An antibody binding this site on a pentatricopeptide repeat-containing protein from Pentapetalae has to satisfy several kinds of chemistry at once. The surface is mostly helical, with aliphatic side chains lying among acidic and basic ones and exposed backbone along the adjoining loops. Covering the nonpolar parts risks burying a charge without a partner.

Target sequence: MISEHGIVPTLQHYGCMVDLMGRAGLLGEALELIKRMPVELNDVVWRSLLSACKVHHDLEIGVIAAKNLFQLSSQNLSDYVVLSNMYVRAQRSDDVARTRIAMARKGFNQTPGFS

Starting antibody Fv: VH: QVQLQQSGADLVRPGASVKLSCTASGFTSTSFSIHWVKQRPEQGLEWIGRIYLSSGSTKYAPKFQDKATLTADTSSNTAYLQLSSLTSEDTAVYYCGRIYTGSSWGQGTTLTVSS VL: DIVMTQSQKLMSTSVGDRVSITCKASQIVKFDLAWYQQKPGQSPKPLIYLGDNRNTGVPDRFTGSGSGTDFTLTINNVQSDDLADYFCLQFEEPPYTFGAGTKLELK

Predicted structure:
Amino acid sequence: MISEHGIVPTLQHYGCMVDLMGRAGLLGEALELIKRMPVELNDVVWRSLLSACKVHHDLEIGVIAAKNLFQLSSQNLSDYVVLSNMYVRAQRSDDVARTRIAMARKGFNQTPGFS
Amino acid sequence: QVQLQQSGADLVRPGASVKLSCTASGFTSTSFSIHWVKQRPEQGLEWIGRIYLSSGSTKYAPKFQDKATLTADTSSNTAYLQLSSLTSEDTAVYYCGRIYTGSSWGQGTTLTVSS
Amino acid sequence: DIVMTQSQKLMSTSVGDRVSITCKASQIVKFDLAWYQQKPGQSPKPLIYLGDNRNTGVPDRFTGSGSGTDFTLTINNVQSDDLADYFCLQFEEPPYTFGAGTKLELK
């Protein structure tokens, strides 16, 4: 419910906005919205932005999203895979290697079906 | 590789207006943004603002909000910086560029405001 | 506005030396910090992005470090081609702001 004088967007509203902006390819604007959120950012919002950057081939915003996501304890293997694949597509072999080292340090081993 | 080509040097009188251009090529992102920066020897580098080429969305540093107007022409992938009511303080080199990751900067446009 | 302070305006060095150029933010900027090199009459050249990521084509003797408010650009084995102005940029919060720069010159 939204009141005229008490509209306080929840984290869920911000997450929906980032998802919609990401689908529309408004990646820089989504990043700026995320940075201004009055609530503590979580992994879902950063992962949504990172996924949108993969779809739209935006390495610059994608690296920012990934670096923020890696500061959170709820990061997972797929986050590193997405970033690694973006670096491969951009032919940034040194960054691919660095990402793979970071995966290993976190205990994320490559497993069958990794793709 | 993203390339940014800026318009040539300009000499203008105080009180006039000028419109500087920055043409982008080699990008694939739908969320491509152009940032504008002013450089003077004694004042250093100052961020003027940014514009997203696809949406035309702008943001300005407060210092430049009444001086600068950012526009874009999506058909030519060109961003414009318009400076109004020119004074000697507007004499500077103006750069367009990307400031996040893997950034590209134009070659700069020298503006001289002289009576 | 976030003020970026480079306390060393001028640094004198010799070829082969190790130099450290510092940049301090008035507020936390996490890792949204870049380092640029600029030579007279040229556009700024990106060196380091996101605090410690070397840009493509930048020699590995250039290293960015730090986070939060205190950042360092380290140049190992300084070469004559490294003599330039160096400045930081924060892009955490608009207006984005630059340090005033540090000029590196030979003794």

All structures and effects on binding described here are a model's estimates, and none has been measured. Numbering is sequential along each chain and follows no antibody scheme. Antibody residues are marked VH or VL, and all others belong to the target. Each step is compared with the reference, the best design up to that point.

## Step 1: VL L50V

VL L50V is predicted to leave binding about the same, so the reference stands. In CDR-L2, the leucine lies against V63, I64 and K67, and its backbone hydrogen-bonds to K67. Valine keeps only the packing with I64 and K67. Neighbouring VL Y49 takes up contact with V63, which may compensate for the shorter side chain.

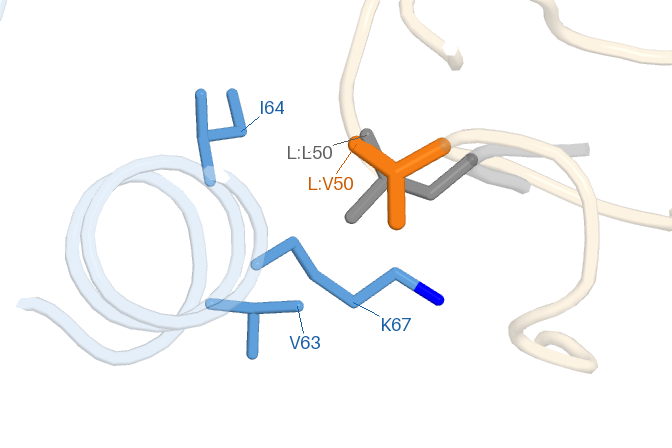
VL L50V beside V63, I64 and K67, with the old side chain in gray, the new one in orange and target residues in blue. Throughout, dashed lines are the polar contacts of just the one model drawn; the description keeps to bonds found in a majority of the models.

## Step 2: VL L50F

VL L50F is predicted to impair binding severely and is discarded. The model cannot place this variant reliably, so its contacts are unknown. Since leucine and valine both fit, the space against I64 and K67 probably accepts a modest aliphatic group but not a rigid ring.

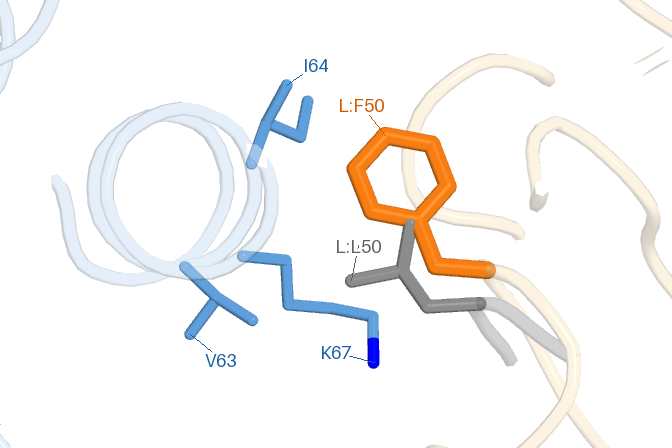
VL L50F with target residues V63, I64 and K67.

## Step 3: VH T101L + VL N55Y

The pair VH T101L + VL N55Y scores far below the reference. The CDR-H3 threonine rests against E60 and V63, while the CDR-L2 asparagine has no consistent partner. Both replacements add bulk, but no dependable bound structure emerges, and this step cannot divide the loss between them.

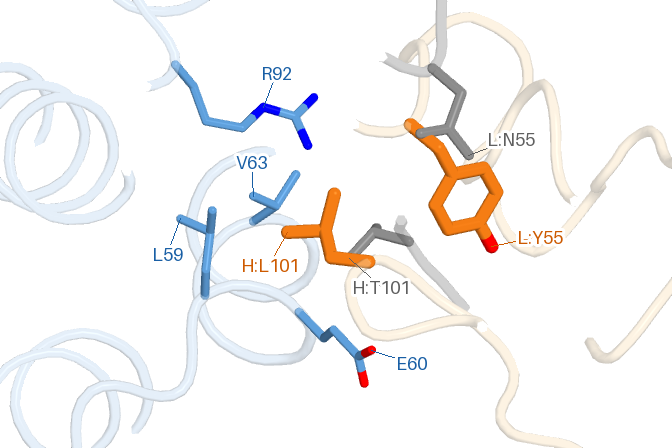
VH T101L + VL N55Y with L59, E60, V63 and R92.

## Step 4: VH R50Y

For VH R50Y, the predicted effect is strongly negative. The CDR-H2 arginine forms a salt bridge with E32, and the tyrosine variant has no well-defined binding mode. A neutral ring cannot balance the carboxylate, so lost charge pairing is a likely cause, though the change of shape may also matter.

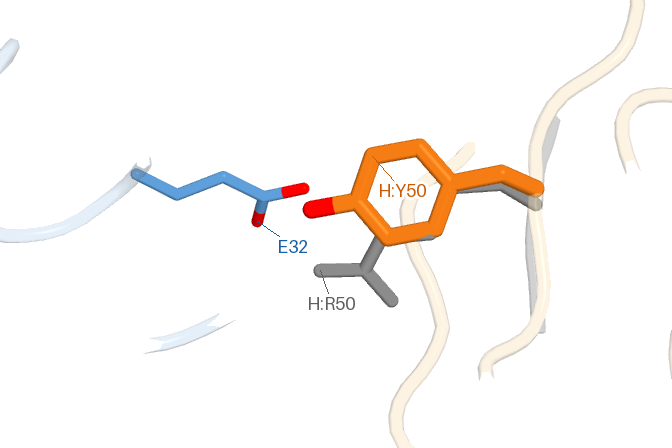
VH R50Y near E32, with the variant superimposed on the earlier design's pose.

## Step 5: VH G102N + VL F31I

VH G102N + VL F31I is predicted to diminish binding and is not kept. In CDR-L1, phenylalanine spans K67, N68 and Q71, whereas isoleucine misses N68. The new CDR-H3 asparagine only grazes R92, and CDR-H1 loses hydrogen bonds to the backbone of G25 and G28. The ring may cover these polar side chains better, but neither substitution is isolated.

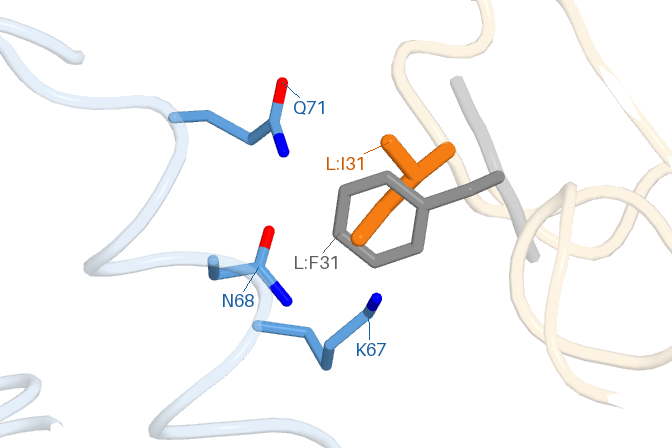
VL F31I beside K67, N68 and Q71.

## Step 6: VL Y96F

VL Y96F scores level with the reference and is not adopted. Neither ring at this CDR-L3 position makes a lasting contact with the target, which suggests that the hydroxyl contributes little.

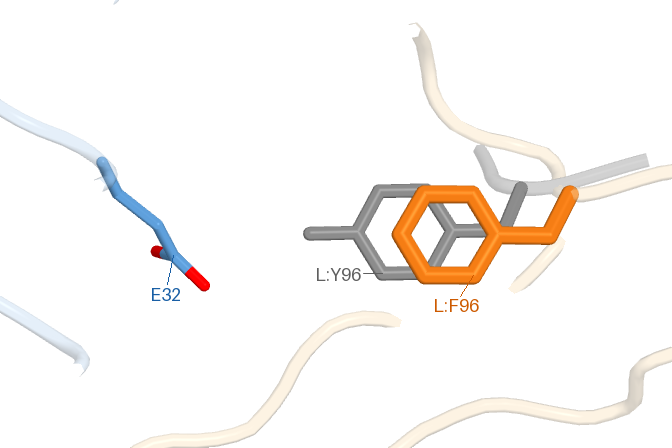
VL Y96F with target residue E32.

## Step 7: VH G102I + VL E93Q

VH G102I + VL E93Q is predicted to improve binding, and both substitutions enter the reference. Where glycine hardly reaches the target, isoleucine packs against L59, E60 and R92. The backbone of VH S103 also gains a hydrogen bond to E60, and VL Y49 meets V63.

Covering a leucine and the carbon stems of charged residues is a plausible source of the gain. VL position 93, in CDR-L3, stays out of steady contact, but removing its charge could contribute too.

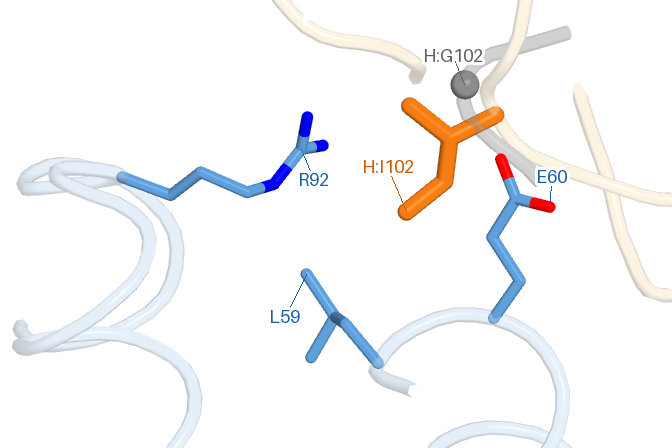
VH G102I with L59, E60 and R92.

## Step 8: VH I102E + VH S103D

The predicted effect of VH I102E + VH S103D is negative. Glutamate forms a salt bridge with R92, but gives up the isoleucine's packing and approaches D95. Aspartate replaces the serine's hydrogen bonds to E60 with a like charge. Repulsion and lost packing together appear to outweigh the new ion pair, so the reference is retained.

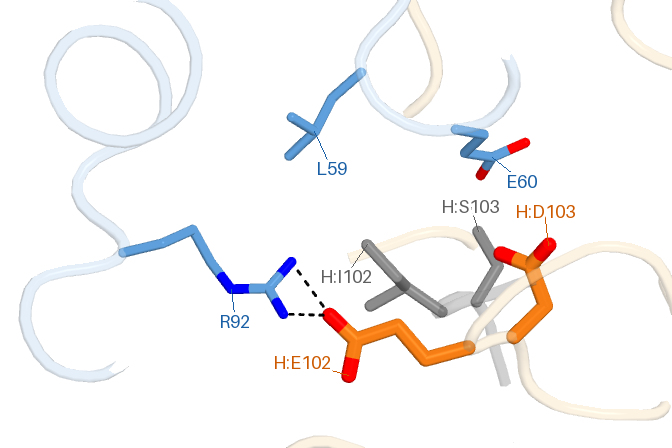
VH I102E + VH S103D with L59, E60 and R92.

## Step 9: VL Y49I

VL Y49I scores below the reference. This framework tyrosine, just before CDR-L2, packs against V63, and isoleucine fails to hold that contact. Being hydrophobic is apparently not enough here, since the side chain must also reach the helix.

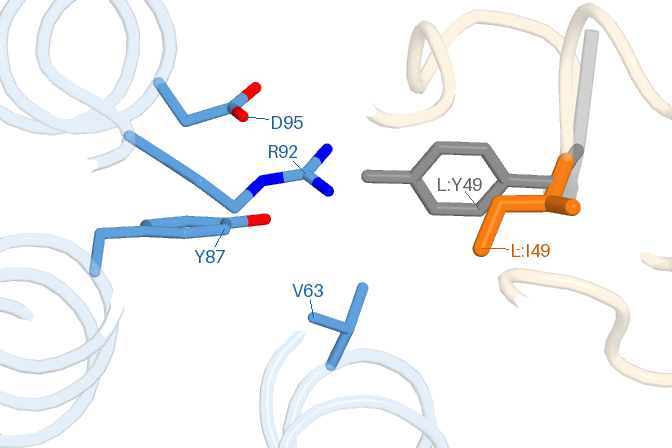
VL Y49I with V63, Y87, R92 and D95.

## Step 10: VH T30P

VH T30P is predicted to boost binding and is carried forward. In the reference, this CDR-H1 threonine only brushes G25 and H56, whereas proline settles against both. Its compact ring may suit a surface where glycine leaves the backbone exposed, and it could also stiffen the antibody loop.

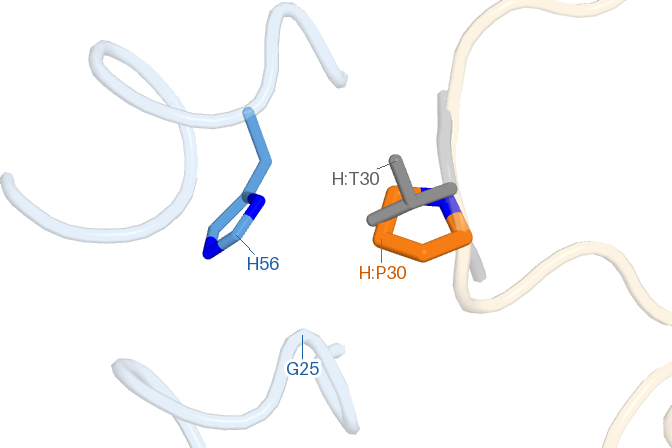
VH T30P beside G25 and H56.

## Step 11: VL E92D

VL E92D scores above the reference and replaces it. The CDR-L3 glutamate forms a salt bridge with K35, which the shorter aspartate scarcely reaches, so the contacts do not explain the gain. K35 is still engaged by VL D32 and the backbone of VL F91, which may make the lost bridge dispensable.

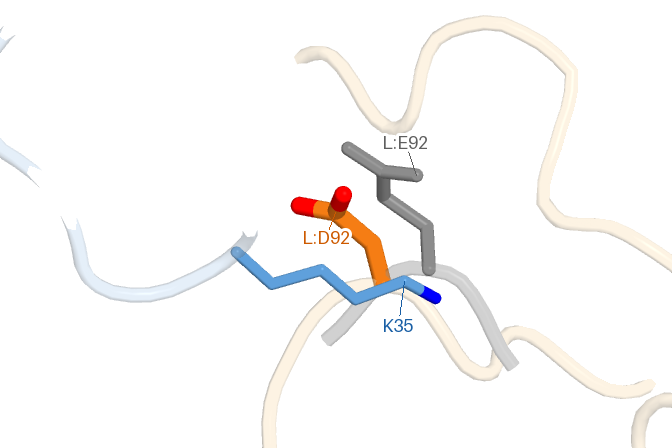
VL E92D with target residue K35.

## Step 12: VH Y100W + VH T101L

VH Y100W + VH T101L is predicted to impair binding greatly. In the reference, the tyrosine lies on I61 and I64 and the threonine on E60. With both enlarged, the model finds no convincing complex. Crowding between CDR-H3 and the helix is a possible cause, though the pair does not show which residue is responsible.

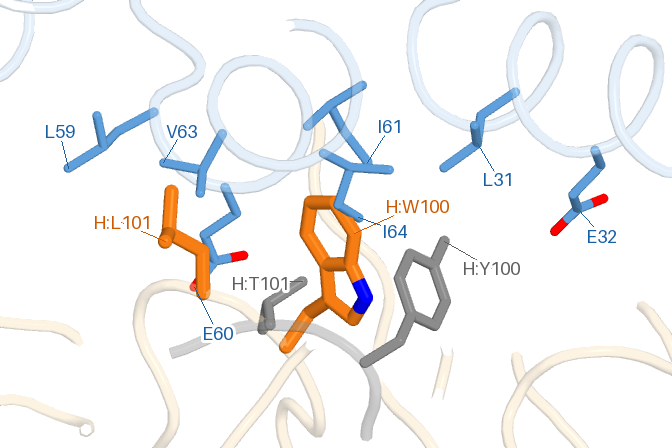
VH Y100W + VH T101L, superimposed on the earlier design's pose, with surrounding residues including E60, I61, V63 and I64.

## Step 13: VH Y100W

On its own, VH Y100W scores far below the reference. Tryptophan keeps I64 but loses I61. CDR-H1 also loses its packing on G25 and its hydrogen bonds to the backbone of L27 and G28, while VL F31 picks up K35 and L41. The larger ring seems to shift the whole antibody, and could account for much of the loss in step 12.

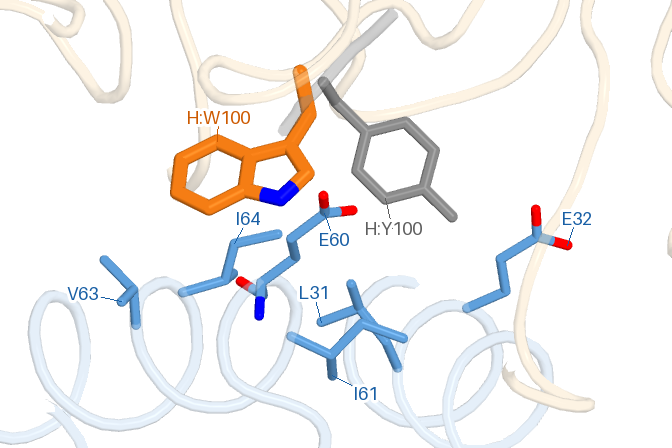
VH Y100W with surrounding residues including E60, I61, V63 and I64.

## Step 14: VH T101L

VH T101L alone is predicted to diminish binding and is also set aside. Leucine keeps the contact with E60 and adds V63, so more packing does not ensure a better design. The contacts give no clear reason, although a small polar residue may be easier to accommodate beside the carboxylate.

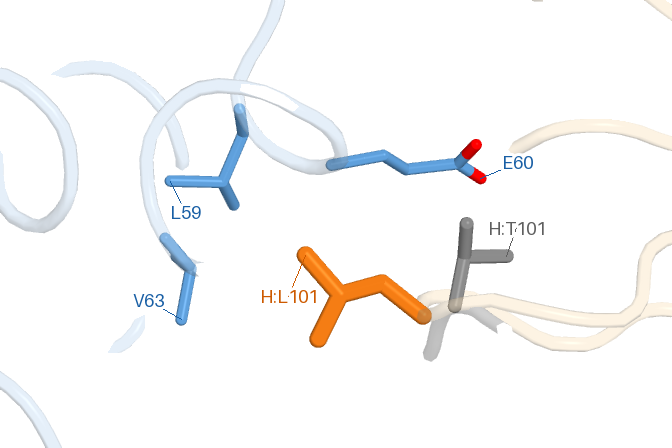
VH T101L with L59, E60 and V63.

## Step 15: VH P30T

The reversion VH P30T has a negative predicted effect, and proline stays. Threonine hydrogen-bonds to the backbone of G25 but forfeits the packing on G25 and H56. Even a new salt bridge between VH R98 and D58 does not make up the difference. Together with step 10, this supports proline's shape or rigidity as the useful property.

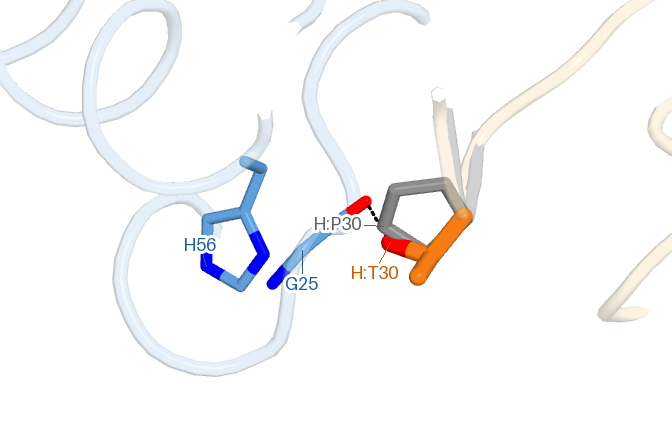
VH P30T beside G25 and H56.

## Step 16: VL N53D

VL N53D makes no appreciable difference to predicted binding and is not taken up. In CDR-L2, the hydrogen bond to K67 becomes a salt bridge. VL D52 already pairs with that lysine, so a further charge may return little more than it costs to strip of water.

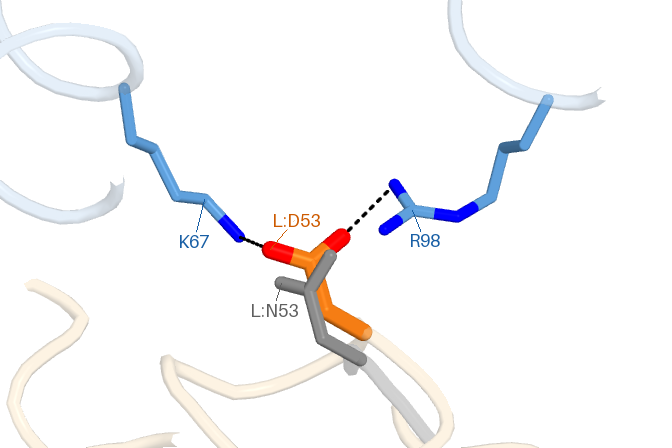
VL N53D with target residues K67 and R98.

## Step 17: VL N55Y

By itself, VL N55Y is predicted to impair binding. The asparagine lightly touches R92, and tyrosine finds no stable partner. CDR-H3 packs more on E60 and V63, but CDR-H1 loses hydrogen bonds to E29 and the H57 backbone, suggesting an indirect shift in how the antibody sits. Both substitutions of step 3 are thus unfavourable singly, albeit on a later reference.

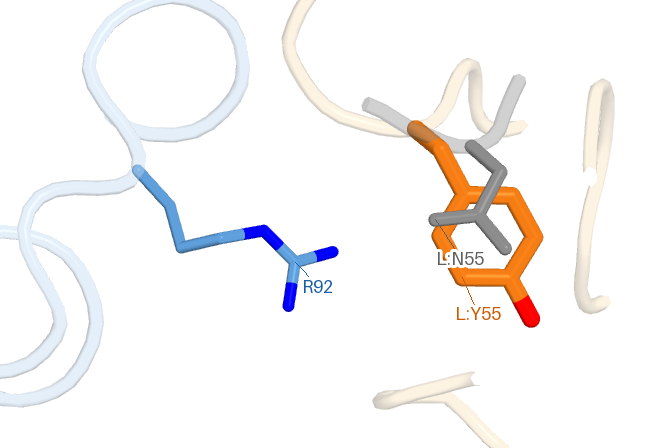
VL N55Y with target residue R92.

## The resulting design

The best design is the reference set in step 11, carrying VH T30P + VH G102I + VL E92D + VL E93Q. It scores far above the starting antibody in predicted binding, and its modelled interface is of moderate confidence.

Its sequence is: VH: QVQLQQSGADLVRPGASVKLSCTASGFTSPSFSIHWVKQRPEQGLEWIGRIYLSSGSTKYAPKFQDKATLTADTSSNTAYLQLSSLTSEDTAVYYCGRIYTISSWGQGTTLTVSS VL: DIVMTQSQKLMSTSVGDRVSITCKASQIVKFDLAWYQQKPGQSPKPLIYLGDNRNTGVPDRFTGSGSGTDFTLTINNVQSDDLADYFCLQFDQPPYTFGAGTKLELK

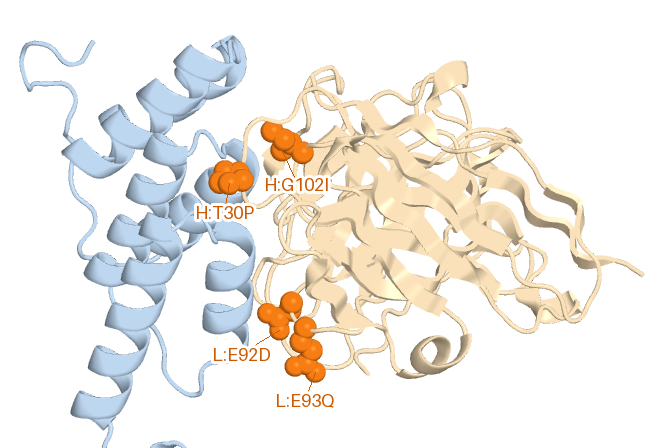
The whole final complex, with the target in pale blue, the antibody in pale orange and side chains that differ from the start as orange spheres.

## What the target asks of a binder

The predictions favour closely sized side chains along the helix from L59 to K67. These are tyrosine at VH 100 over I61 and I64, a small threonine at VH 101, tyrosine at VL 49 reaching V63, and leucine or valine at VL 50. Isoleucine at VH 102 over L59 and R92, and phenylalanine at VL 31 across K67, N68 and Q71, are also favoured, though only on evidence from paired substitutions. At the loops, proline at VH 30 suits G25 and H56, while VH S31 hydrogen-bonds to exposed backbone.

Around this packing, the modelled interface pairs E32 with VH R50, E60 with VH R98, K35 with VL D32 and K67 with VL D52. Only the first of these antibody residues is tested directly, and it appears important. Additional salt bridges offer no predicted advantage at VL 53 or VL 92, where the shorter aspartate is preferred.

The predictions argue against extra bulk at VH 100, VH 101, VL 50 and VL 55, against shortening VL Y49, and against placing acids together at VH 102 and VH 103, near D95 and E60. Added contact is favoured where a side chain fills unused space without disturbing its neighbours.